A phenylalanine on a loop, right after a proline, is the most distinctive residue at this site on a response regulator receiver protein from Alphaproteobacteria. Beside it lies a largely nonpolar helical surface with acidic residues at its edges.

Target sequence: MNAPRVLIVEDEAVIAMALEMFLEELGAQVVATAGNVQEALQKATSEDFDIAFLDINLNGQKAHVLPGVLERRHKPFAFVTGYGEQGVLEAHADAPVVAKPFSRDAISTALEKLKSRLPGGPIG

The starting design is an 85-residue minibinder with three helices: SKSEEKLKKVKAKLGADALDAQVGMNELGKKLSVRQKKFIERKFDEADKLVKKAQATDDIDEKLKNYEKAVKAMEEVLKELEKAL

Backbone model:
């Protein structure tokens, strides 16, 4: 059973590292991070990963195109969001939402939902 | 190994402090002076560079050194936020 490969989109490297730590403790493998809209779009389009955790507010810029890109690539994703992000969340209601500040348990719950959406899913 | 355990603890501390700082910025941001905001922004920039430096090396001692400095930067942010309470 292979660890799910994760793309993290988060502009603050220390927060991205906190998320990476939780995901790795939970058996995932973080294969890429992106800290701005341009980098996030490039990696969401071309990088080899299974799932993503997205903060769409990157340095005050809203990366509203990212959910659509991931949906077209059939890559399950969760939002990791601060207060006030409702518009994008409503447009993608099936995506799990993790509020900042996040706990290990909140990340675990989101990760399990995303894994269940991968091709082949959990066996049993 | 003891070095890997130490690295794990320092990274966990850094992550926890960064998340606490983000909460503080969200809740106290309107009360911060321009000077305080610039100080905090500079400290997040410092921590960002230190994390990237730690991630760019395979030397555990260099990783520890840089992550520990990043922890100190985040602790300075938390202290500054406490002044706004």
């Amino acid at each position: 059973m292979n660890a799910p490969r994760v793309l993290i989109v988060e502009d603050e490297a220390v927060i991205a590292m906190a998320l990476e730590m939780f995901l790795e403790e939970l058996g995932a493998q973080v294969v890429a991070t992106a800290g701005n809209v341009q980098e996030a779009l490039q990696k969401a389009t071309s990088e080899d990963f299974d799932i993503a955790f997205l903060d769409i507010n990157l340095n005050g810029q809203k990366a509203h195109v990212l959910p659509g890109v991931l949906e077209r690539r059939h890559k399950p994703f969760a939002f990791v969001t601060g207060y006030g992000e409702q518009g994008v969340l409503e447009a993608h209601a099936d995506a799990p939402v993790v509020a900042k500040p996040f706990s290990r348990d909140a990340i675990s719950t989101a990760l399990e939902k995303l894994k269940s959406r991968l091709p082949g899913g959990p066996i049993g | 190994s003891k070095s890997e355990e130490k690295l794990k603890k320092v990274k966990a501390k850094l992550g926890a402090d960064a998340l606490d700082a983000q909460v503080g910025m969200n809740e106290l941001g309107k009360k911060l002076s321009v000077r305080q905001k610039k100080f905090i922004e500079r400290k997040f920039d410092e921590a960002d560079k230190l994390v990237k430096k730690a991630q760019a090396t395979d030397d555990i001692d260099e990783k520890l050194k840089n992550y520990e400095k990043a922890v100190k930067a985040m602790e300075e942010v938390l202290k500054e936020l406490e002044k706004a309470l």

All structures and binding changes here are computed, reflecting how a model judges each variant's interface, and none is measured. Each candidate mutates the running best, initially the starting design, and is compared with it.

## Candidate 1

Q: On the binder's first helix, Val23 rests on target Pro101, while Asn26 has no lasting contact. What comes of valine 23 to isoleucine with asparagine 26 to methionine?

A: Predicted binding is essentially unchanged. Met26 reaches Pro101 as Ile23 loses it, so one contact may simply replace another.

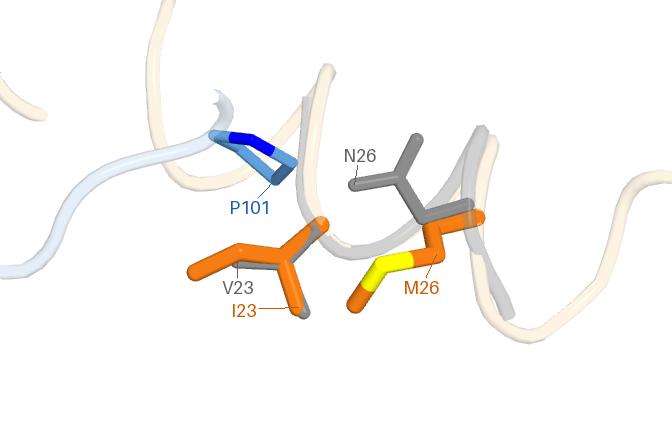
Valine 23 to isoleucine and asparagine 26 to methionine near target Pro101, with old side chains gray, new ones orange and target residues blue. In every panel, a dashed line is a polar contact in that particular model; only those that persist from model to model count as bonds in the text.

## Candidate 2

Q: Ala47, on the binder's second helix, grazes target Val14. What does alanine 47 to valine do?

A: It makes little predicted difference. Binder Val47 and Val51 both now meet Val14, but the added contact apparently counts for little.

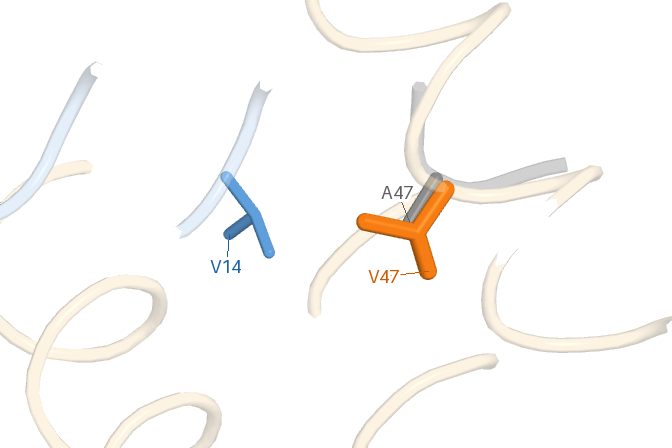
Alanine 47 to valine beside target Val14.

## Candidate 3

Q: Binder Gly15 skims target Met17 and Ala18, binder Ala47 skims Val14, and binder Val51 lies against Ala13. What about glycine 15 to valine, alanine 47 to phenylalanine and valine 51 to tryptophan?

A: The trio is predicted to weaken binding greatly. No reliable pose emerges. Three enlargements facing one target helix probably overcrowd it.

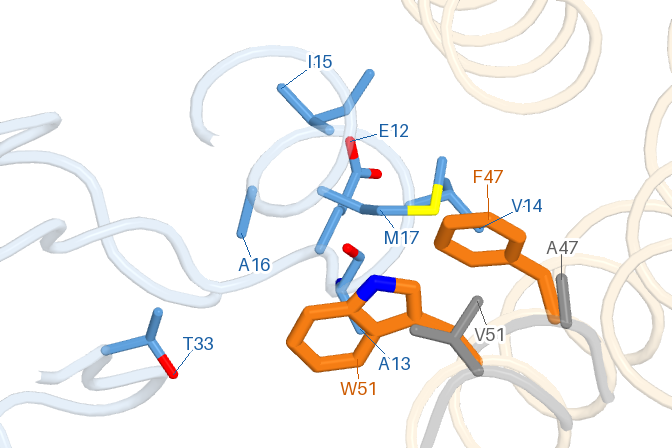
Valine 51 to tryptophan and alanine 47 to phenylalanine near target Ala13, Val14 and Met17.

## Candidate 4

Q: Binder Leu14 touches target Val14 and Met17, binder Ala18 touches target Val14, and binder Leu19 touches target Ala18 and Phe102. How do leucine 14 to valine, alanine 18 to phenylalanine and leucine 19 to methionine fare?

A: They are predicted to destabilize the complex. The binder's placement becomes uncertain. The new ring may not fit, though any of the three could be responsible.

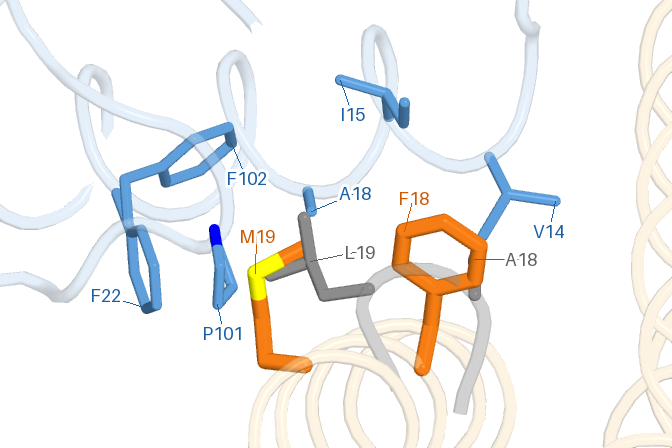
Leucine 19 to methionine and alanine 18 to phenylalanine near target Val14, Ala18 and Phe102.

## Candidate 5

Q: Binder Val23 sits against target Pro101. What follows from valine 23 to leucine alone?

A: It is predicted to strengthen binding, and becomes the running best. Leu23 keeps Pro101, while binder Val51 gains target Val14. Leucine branches farther from the backbone than valine or isoleucine, which may suit both its helix and the proline ring.

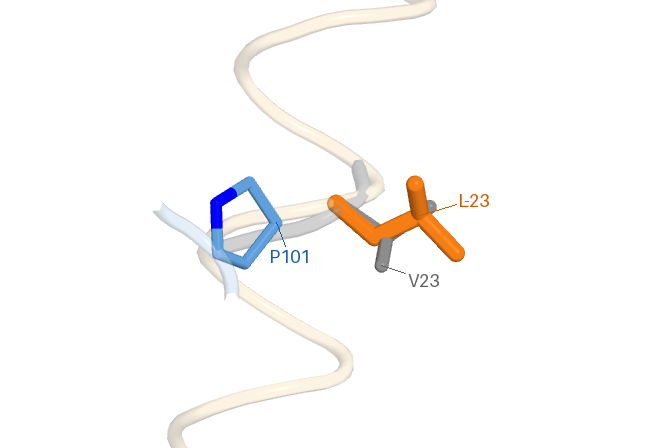
Valine 23 to leucine beside target Pro101.

## Candidate 6

Q: Binder Asn26 now brushes target Lys100 and Pro101. Does asparagine 26 to tyrosine matter?

A: Predicted binding stays level. The tyrosine finds no consistent partner, and there was little contact to lose.

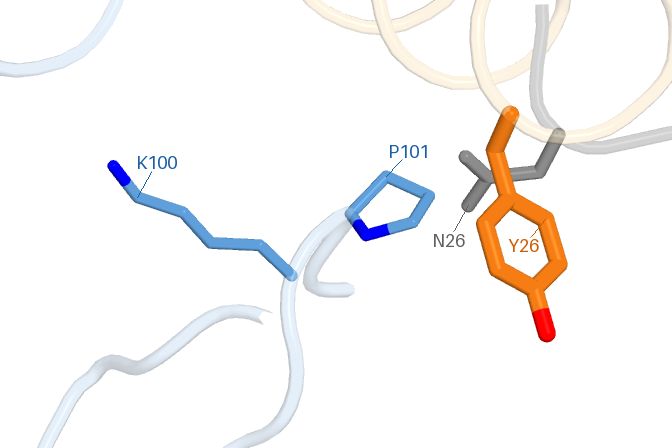
Asparagine 26 to tyrosine near target Lys100 and Pro101.

## Candidate 7

Q: Binder Asp48 hydrogen bonds to the backbone of target Ala13 and Val14, and touches Ala13 and the like-charged Glu12. What is the effect of aspartate 48 to glutamate?

A: This one mutation is predicted to destabilize the complex severely. The model cannot place the binder with confidence. Aspartate probably caps the exposed backbone NH groups at the start of the target helix, and an extra carbon may misplace the charge beside Glu12.

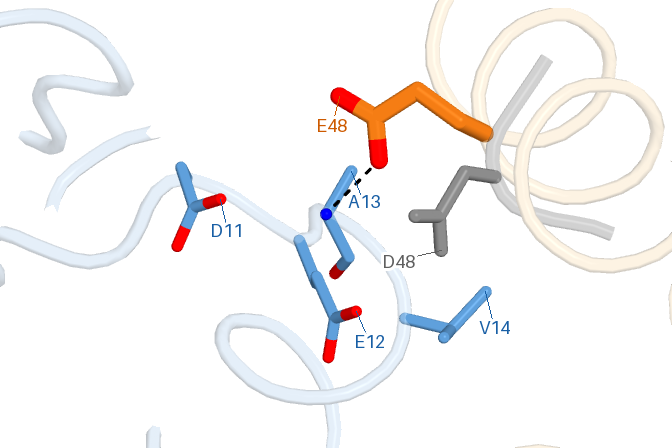
Aspartate 48 to glutamate near target Asp11, Glu12, Ala13 and Val14.

## Candidate 8

Q: Binder Gly15 lies just off target Met17 and Ala18, and binder Leu19 contacts target Ala18, Phe22 and Phe102. What happens with glycine 15 to glutamine and leucine 19 to proline?

A: The pair is predicted to weaken binding sharply. No dependable pose remains. Proline tends to break helices, and glutamine may lack room.

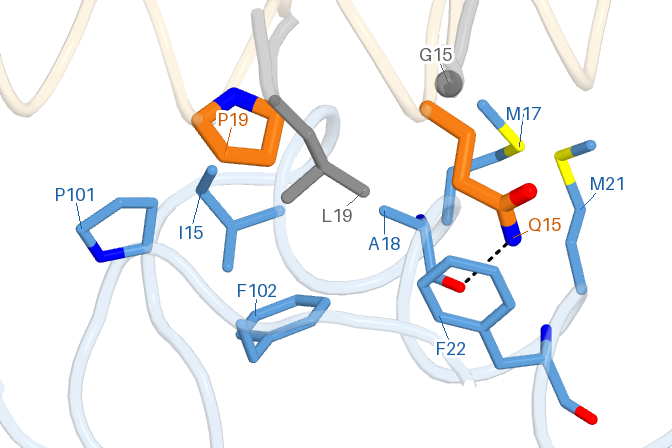
Leucine 19 to proline and glycine 15 to glutamine near target Met17, Ala18, Phe22 and Phe102.

## Candidate 9

Q: Binder Leu23 meets target Pro101, binder Asp48 holds the backbone of Ala13 and Val14, and Tyr67, on the binder's third helix, meets Met17. What of leucine 23 to tryptophan, aspartate 48 to glutamine and tyrosine 67 to methionine?

A: Together they are predicted to weaken binding. Those contacts all survive, while binder Val51 loses Val14 and binder Phe44 gains Ile15. Neutral glutamine may cap the helix less well, but the contacts offer no clear explanation.

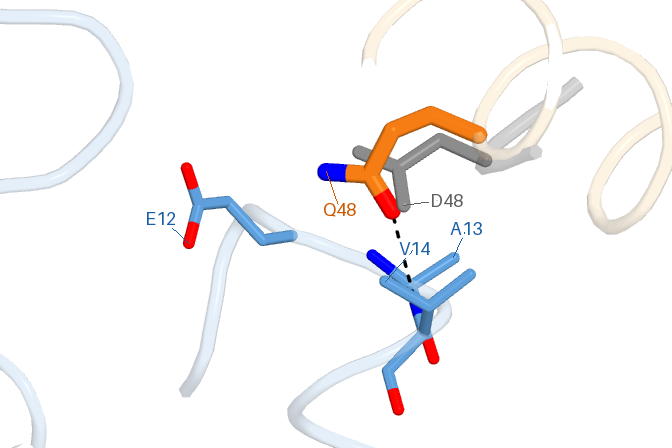
Aspartate 48 to glutamine near target Glu12, Ala13 and Val14.

## Candidate 10

Q: Binder Gln22 touches target Ile15 and Pro101, while binder Met25 has no regular partner. What results from glutamine 22 to valine and methionine 25 to leucine?

A: The pair is predicted to strengthen binding greatly, giving a new running best. Val22 contacts Pro101 and Phe102, Leu25 reaches Pro101, and binder Leu23 and Leu19 gain Phe102 and Met21, respectively. Binder Ala18 trades target Val14 for target Ala18, and binder Lys11 and Leu14 each lose a contact. Nonpolar side chains enclosing the proline and phenylalanine likely outweigh those losses.

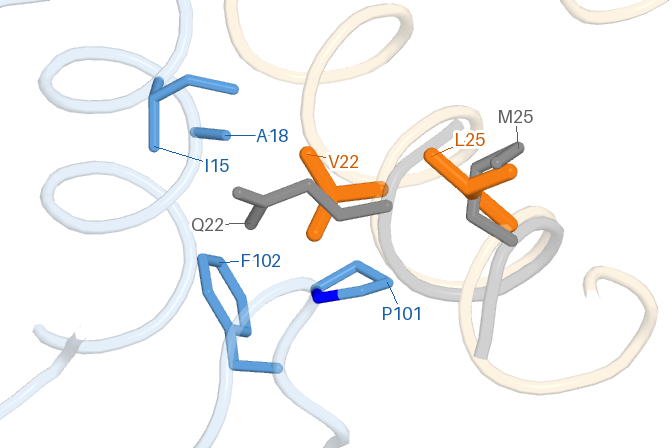
Glutamine 22 to valine and methionine 25 to leucine near target Ile15, Ala18, Pro101 and Phe102.

## Candidate 11

Q: Binder Asn26 now hydrogen bonds to the backbone of target Pro101 and lies along Pro101, Phe102 and Ser103. Binder Gln55 grazes Ala13. How do asparagine 26 to tyrosine and glutamine 55 to alanine compare?

A: The prediction hardly moves. Ala55 leaves the target, and Tyr26 covers the same three residues, perhaps offsetting the lost hydrogen bond.

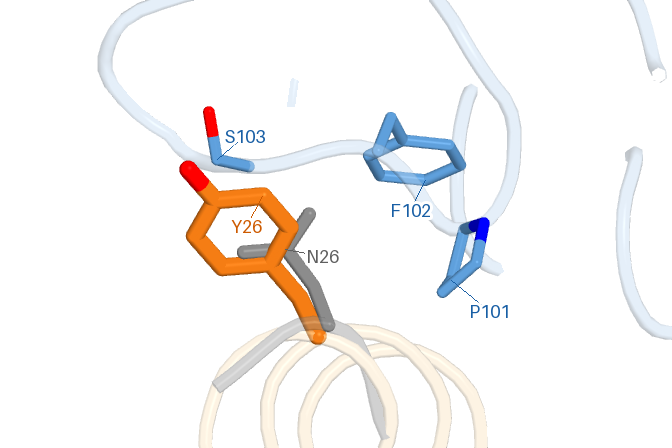
Asparagine 26 to tyrosine beside target Pro101, Phe102 and Ser103.

## Candidate 12

Q: Binder Lys9, early in the first helix, has no sustained target contact. What does lysine 9 to arginine bring?

A: Predicted stability is about the same. Arginine keeps the charge and also stays clear of the target.

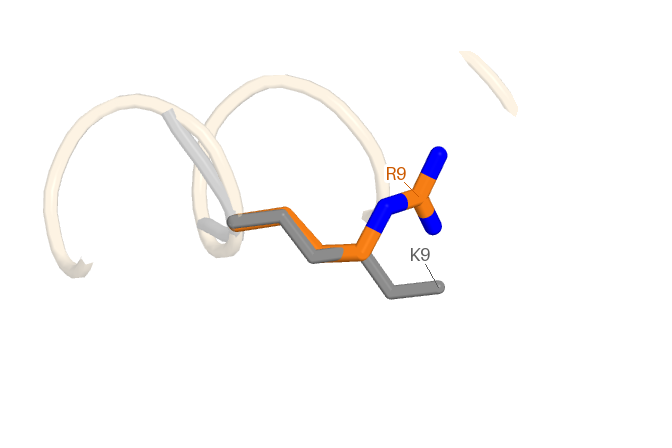
Lysine 9 to arginine, with no target residue close enough to draw.

## Candidate 13

Q: Binder Lys6 is off the interface, binder Val22 touches target Pro101 and Phe102, and binder Leu23 spans Phe102, Ser103 and Arg104. What about lysine 6 to glutamate, valine 22 to glutamine and leucine 23 to valine?

A: These are predicted to destabilize the complex markedly. The binder shifts and regains earlier contacts with target Val14 and Met17. Gln22 returns to Ile15, Val23 returns to Pro101, and Glu6 touches nothing. Both reversions give up Phe102, the likely cost.

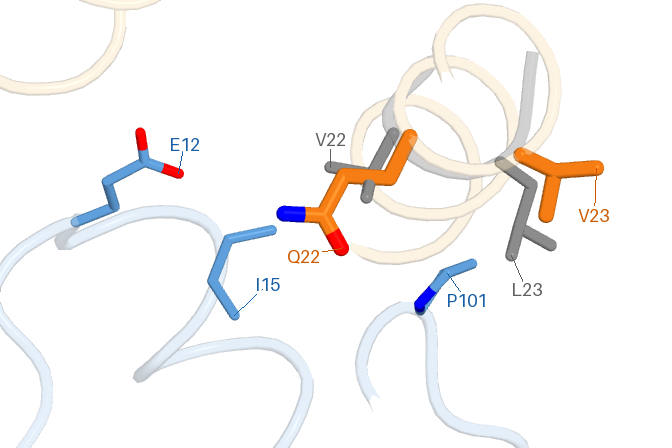
Valine 22 to glutamine and leucine 23 to valine near target Glu12, Ile15 and Pro101.

## Candidate 14

Q: Binder Ala18 rests on target Ala18, and binder Asn26 bonds to the backbone of target Pro101. Where do alanine 18 to glutamate and asparagine 26 to glutamate lead?

A: They are predicted to weaken binding drastically. The pose is left in doubt. Glu18 would put charge against a nonpolar surface, and Glu26 cannot donate a hydrogen bond to a backbone carbonyl.

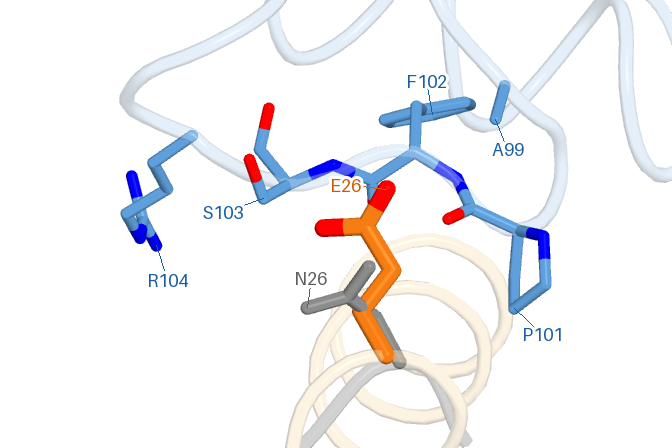
Asparagine 26 to glutamate near the target stretch from Ala99 to Arg104.

## Candidate 15

Q: Binder Leu19 nestles among target Ala18, Met21, Phe22 and Phe102, binder Leu23 covers Phe102 through Arg104, and binder Ala47 meets Val14. What comes of leucine 19 to methionine, leucine 23 to methionine and alanine 47 to aspartate?

A: The set is predicted to destabilize the complex heavily. No trustworthy pose is found. Charge against Val14 may be costly, and flexible methionines may fit less snugly than leucines.

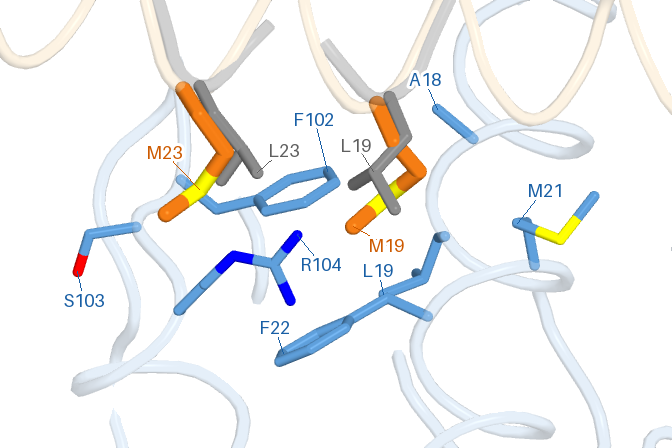
Leucine 19 to methionine and leucine 23 to methionine near target Met21, Phe22 and Phe102.

## Candidate 16

Q: Binder Leu25 leans on target Pro101, and binder Phe44 covers Val14 and Ile15. How do leucine 25 to tyrosine and phenylalanine 44 to isoleucine fare?

A: They are predicted to weaken binding substantially. Tyr25 only skims Pro101 and Ile44 only skims Val14, while binder Val22 and Ala47 lose those same partners. Packing seems to loosen on both patches.

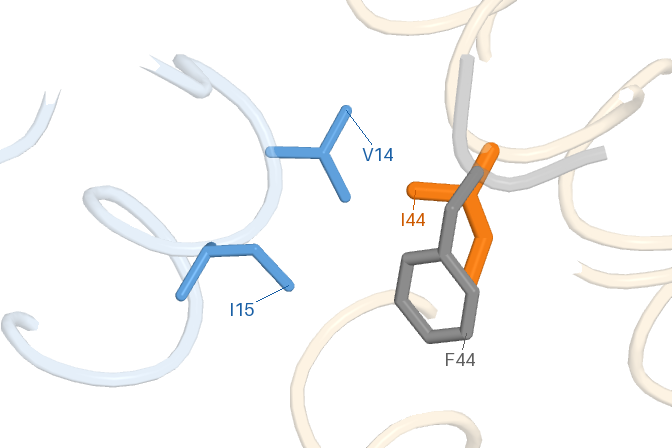
Phenylalanine 44 to isoleucine near target Val14 and Ile15.

## Candidate 17

Q: Binder Leu25 and Asn26 both contact target Pro101, the latter with a hydrogen bond. What follows from leucine 25 to tyrosine with asparagine 26 to phenylalanine?

A: This pairing is predicted to destabilize the complex greatly. Phe26 touches Pro101 and Phe102, but Tyr25 has no stable contact, and binder Ala18 and Val22 lose theirs. Position 26 has tolerated a ring, so suspicion falls on Tyr25, though it is never tested alone.

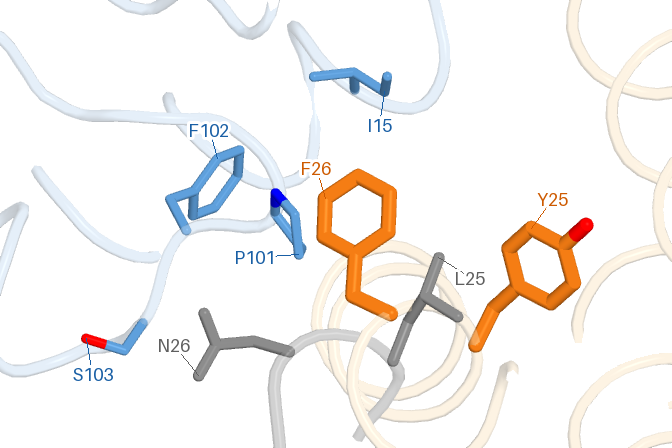
Asparagine 26 to phenylalanine and leucine 25 to tyrosine near target Ile15, Pro101, Phe102 and Ser103.

## Candidate 18

Q: Binder Leu19 fills the space by target Ala18, Met21, Phe22 and Phe102, while binder Val22 meets Pro101 and Phe102. What do leucine 19 to serine and valine 22 to aspartate do?

A: They are predicted to weaken binding. Ser19 keeps only Phe22, Asp22 turns to Ile15, and binder Leu23 loses Phe102 and Ser103. A new salt bridge from binder Lys11 to target Glu20 apparently cannot repay the lost nonpolar packing.

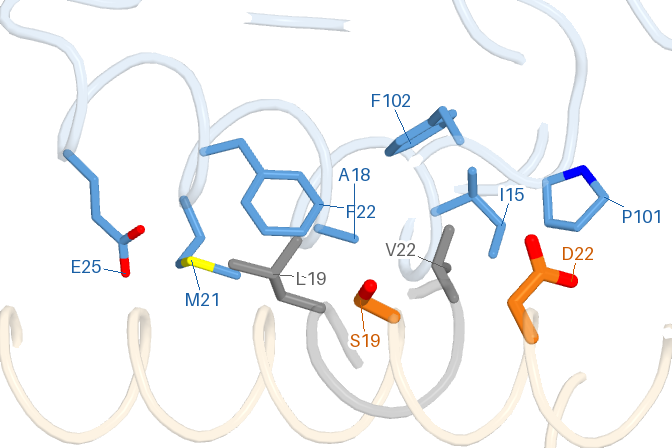
Leucine 19 to serine and valine 22 to aspartate near target Ile15, Phe22, Pro101 and Phe102.

## Candidate 19

Q: Binder Ala12 just reaches target Met21, while Leu64 and Glu82, on the binder's third helix, are off the interface. What about alanine 12 to tyrosine, leucine 64 to isoleucine and glutamate 82 to lysine?

A: The three are predicted to stabilize the complex, and become the running best. Tyr12 settles on Met21, while Ile64 and Lys82 remain out of contact. A ring against methionine is a plausible cause, although its contribution is not isolated.

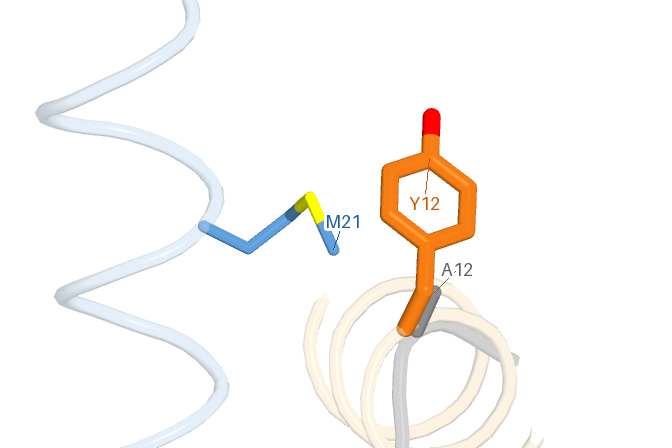
Alanine 12 to tyrosine beside target Met21.

## The resulting design

The overall best is candidate 19, which also carries the mutations of candidates 5 and 10: SKSEEKLKKVKYKLGADALDAVLGLNELGKKLSVRQKKFIERKFDEADKLVKKAQATDDIDEKIKNYEKAVKAMEEVLKELKKAL

Its interface is confidently modelled, and it is predicted to bind far more strongly than the starting design.

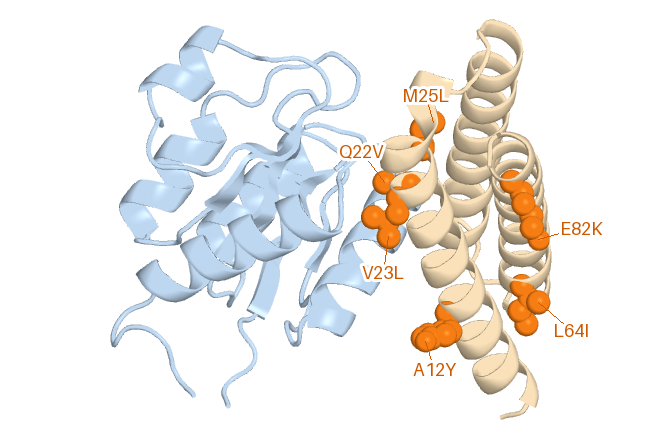
The whole final complex, with the target pale blue, the binder pale orange and side chains that differ from the start as orange spheres.

## What this target wants

The predictions favor aliphatic side chains around target Pro101 and Phe102: binder Leu19, Val22, Leu23 and Leu25. Position 26 is more forgiving, taking asparagine or tyrosine.

Along the target helix, they favor keeping binder Gly15 and Ala18 small, with Phe44 on Ile15, alanine or valine at 47 on Val14, and possibly Tyr12 on Met21. The clearest polar preference is binder Asp48 at the backbone of target Ala13, where even glutamate is disfavored.

They argue against charged or polar replacements on the nonpolar face, crowding the close-fitting helix, proline at binder position 19 and tyrosine at 25. Most of these cautions come from combined mutations, so the role of each remains an inference.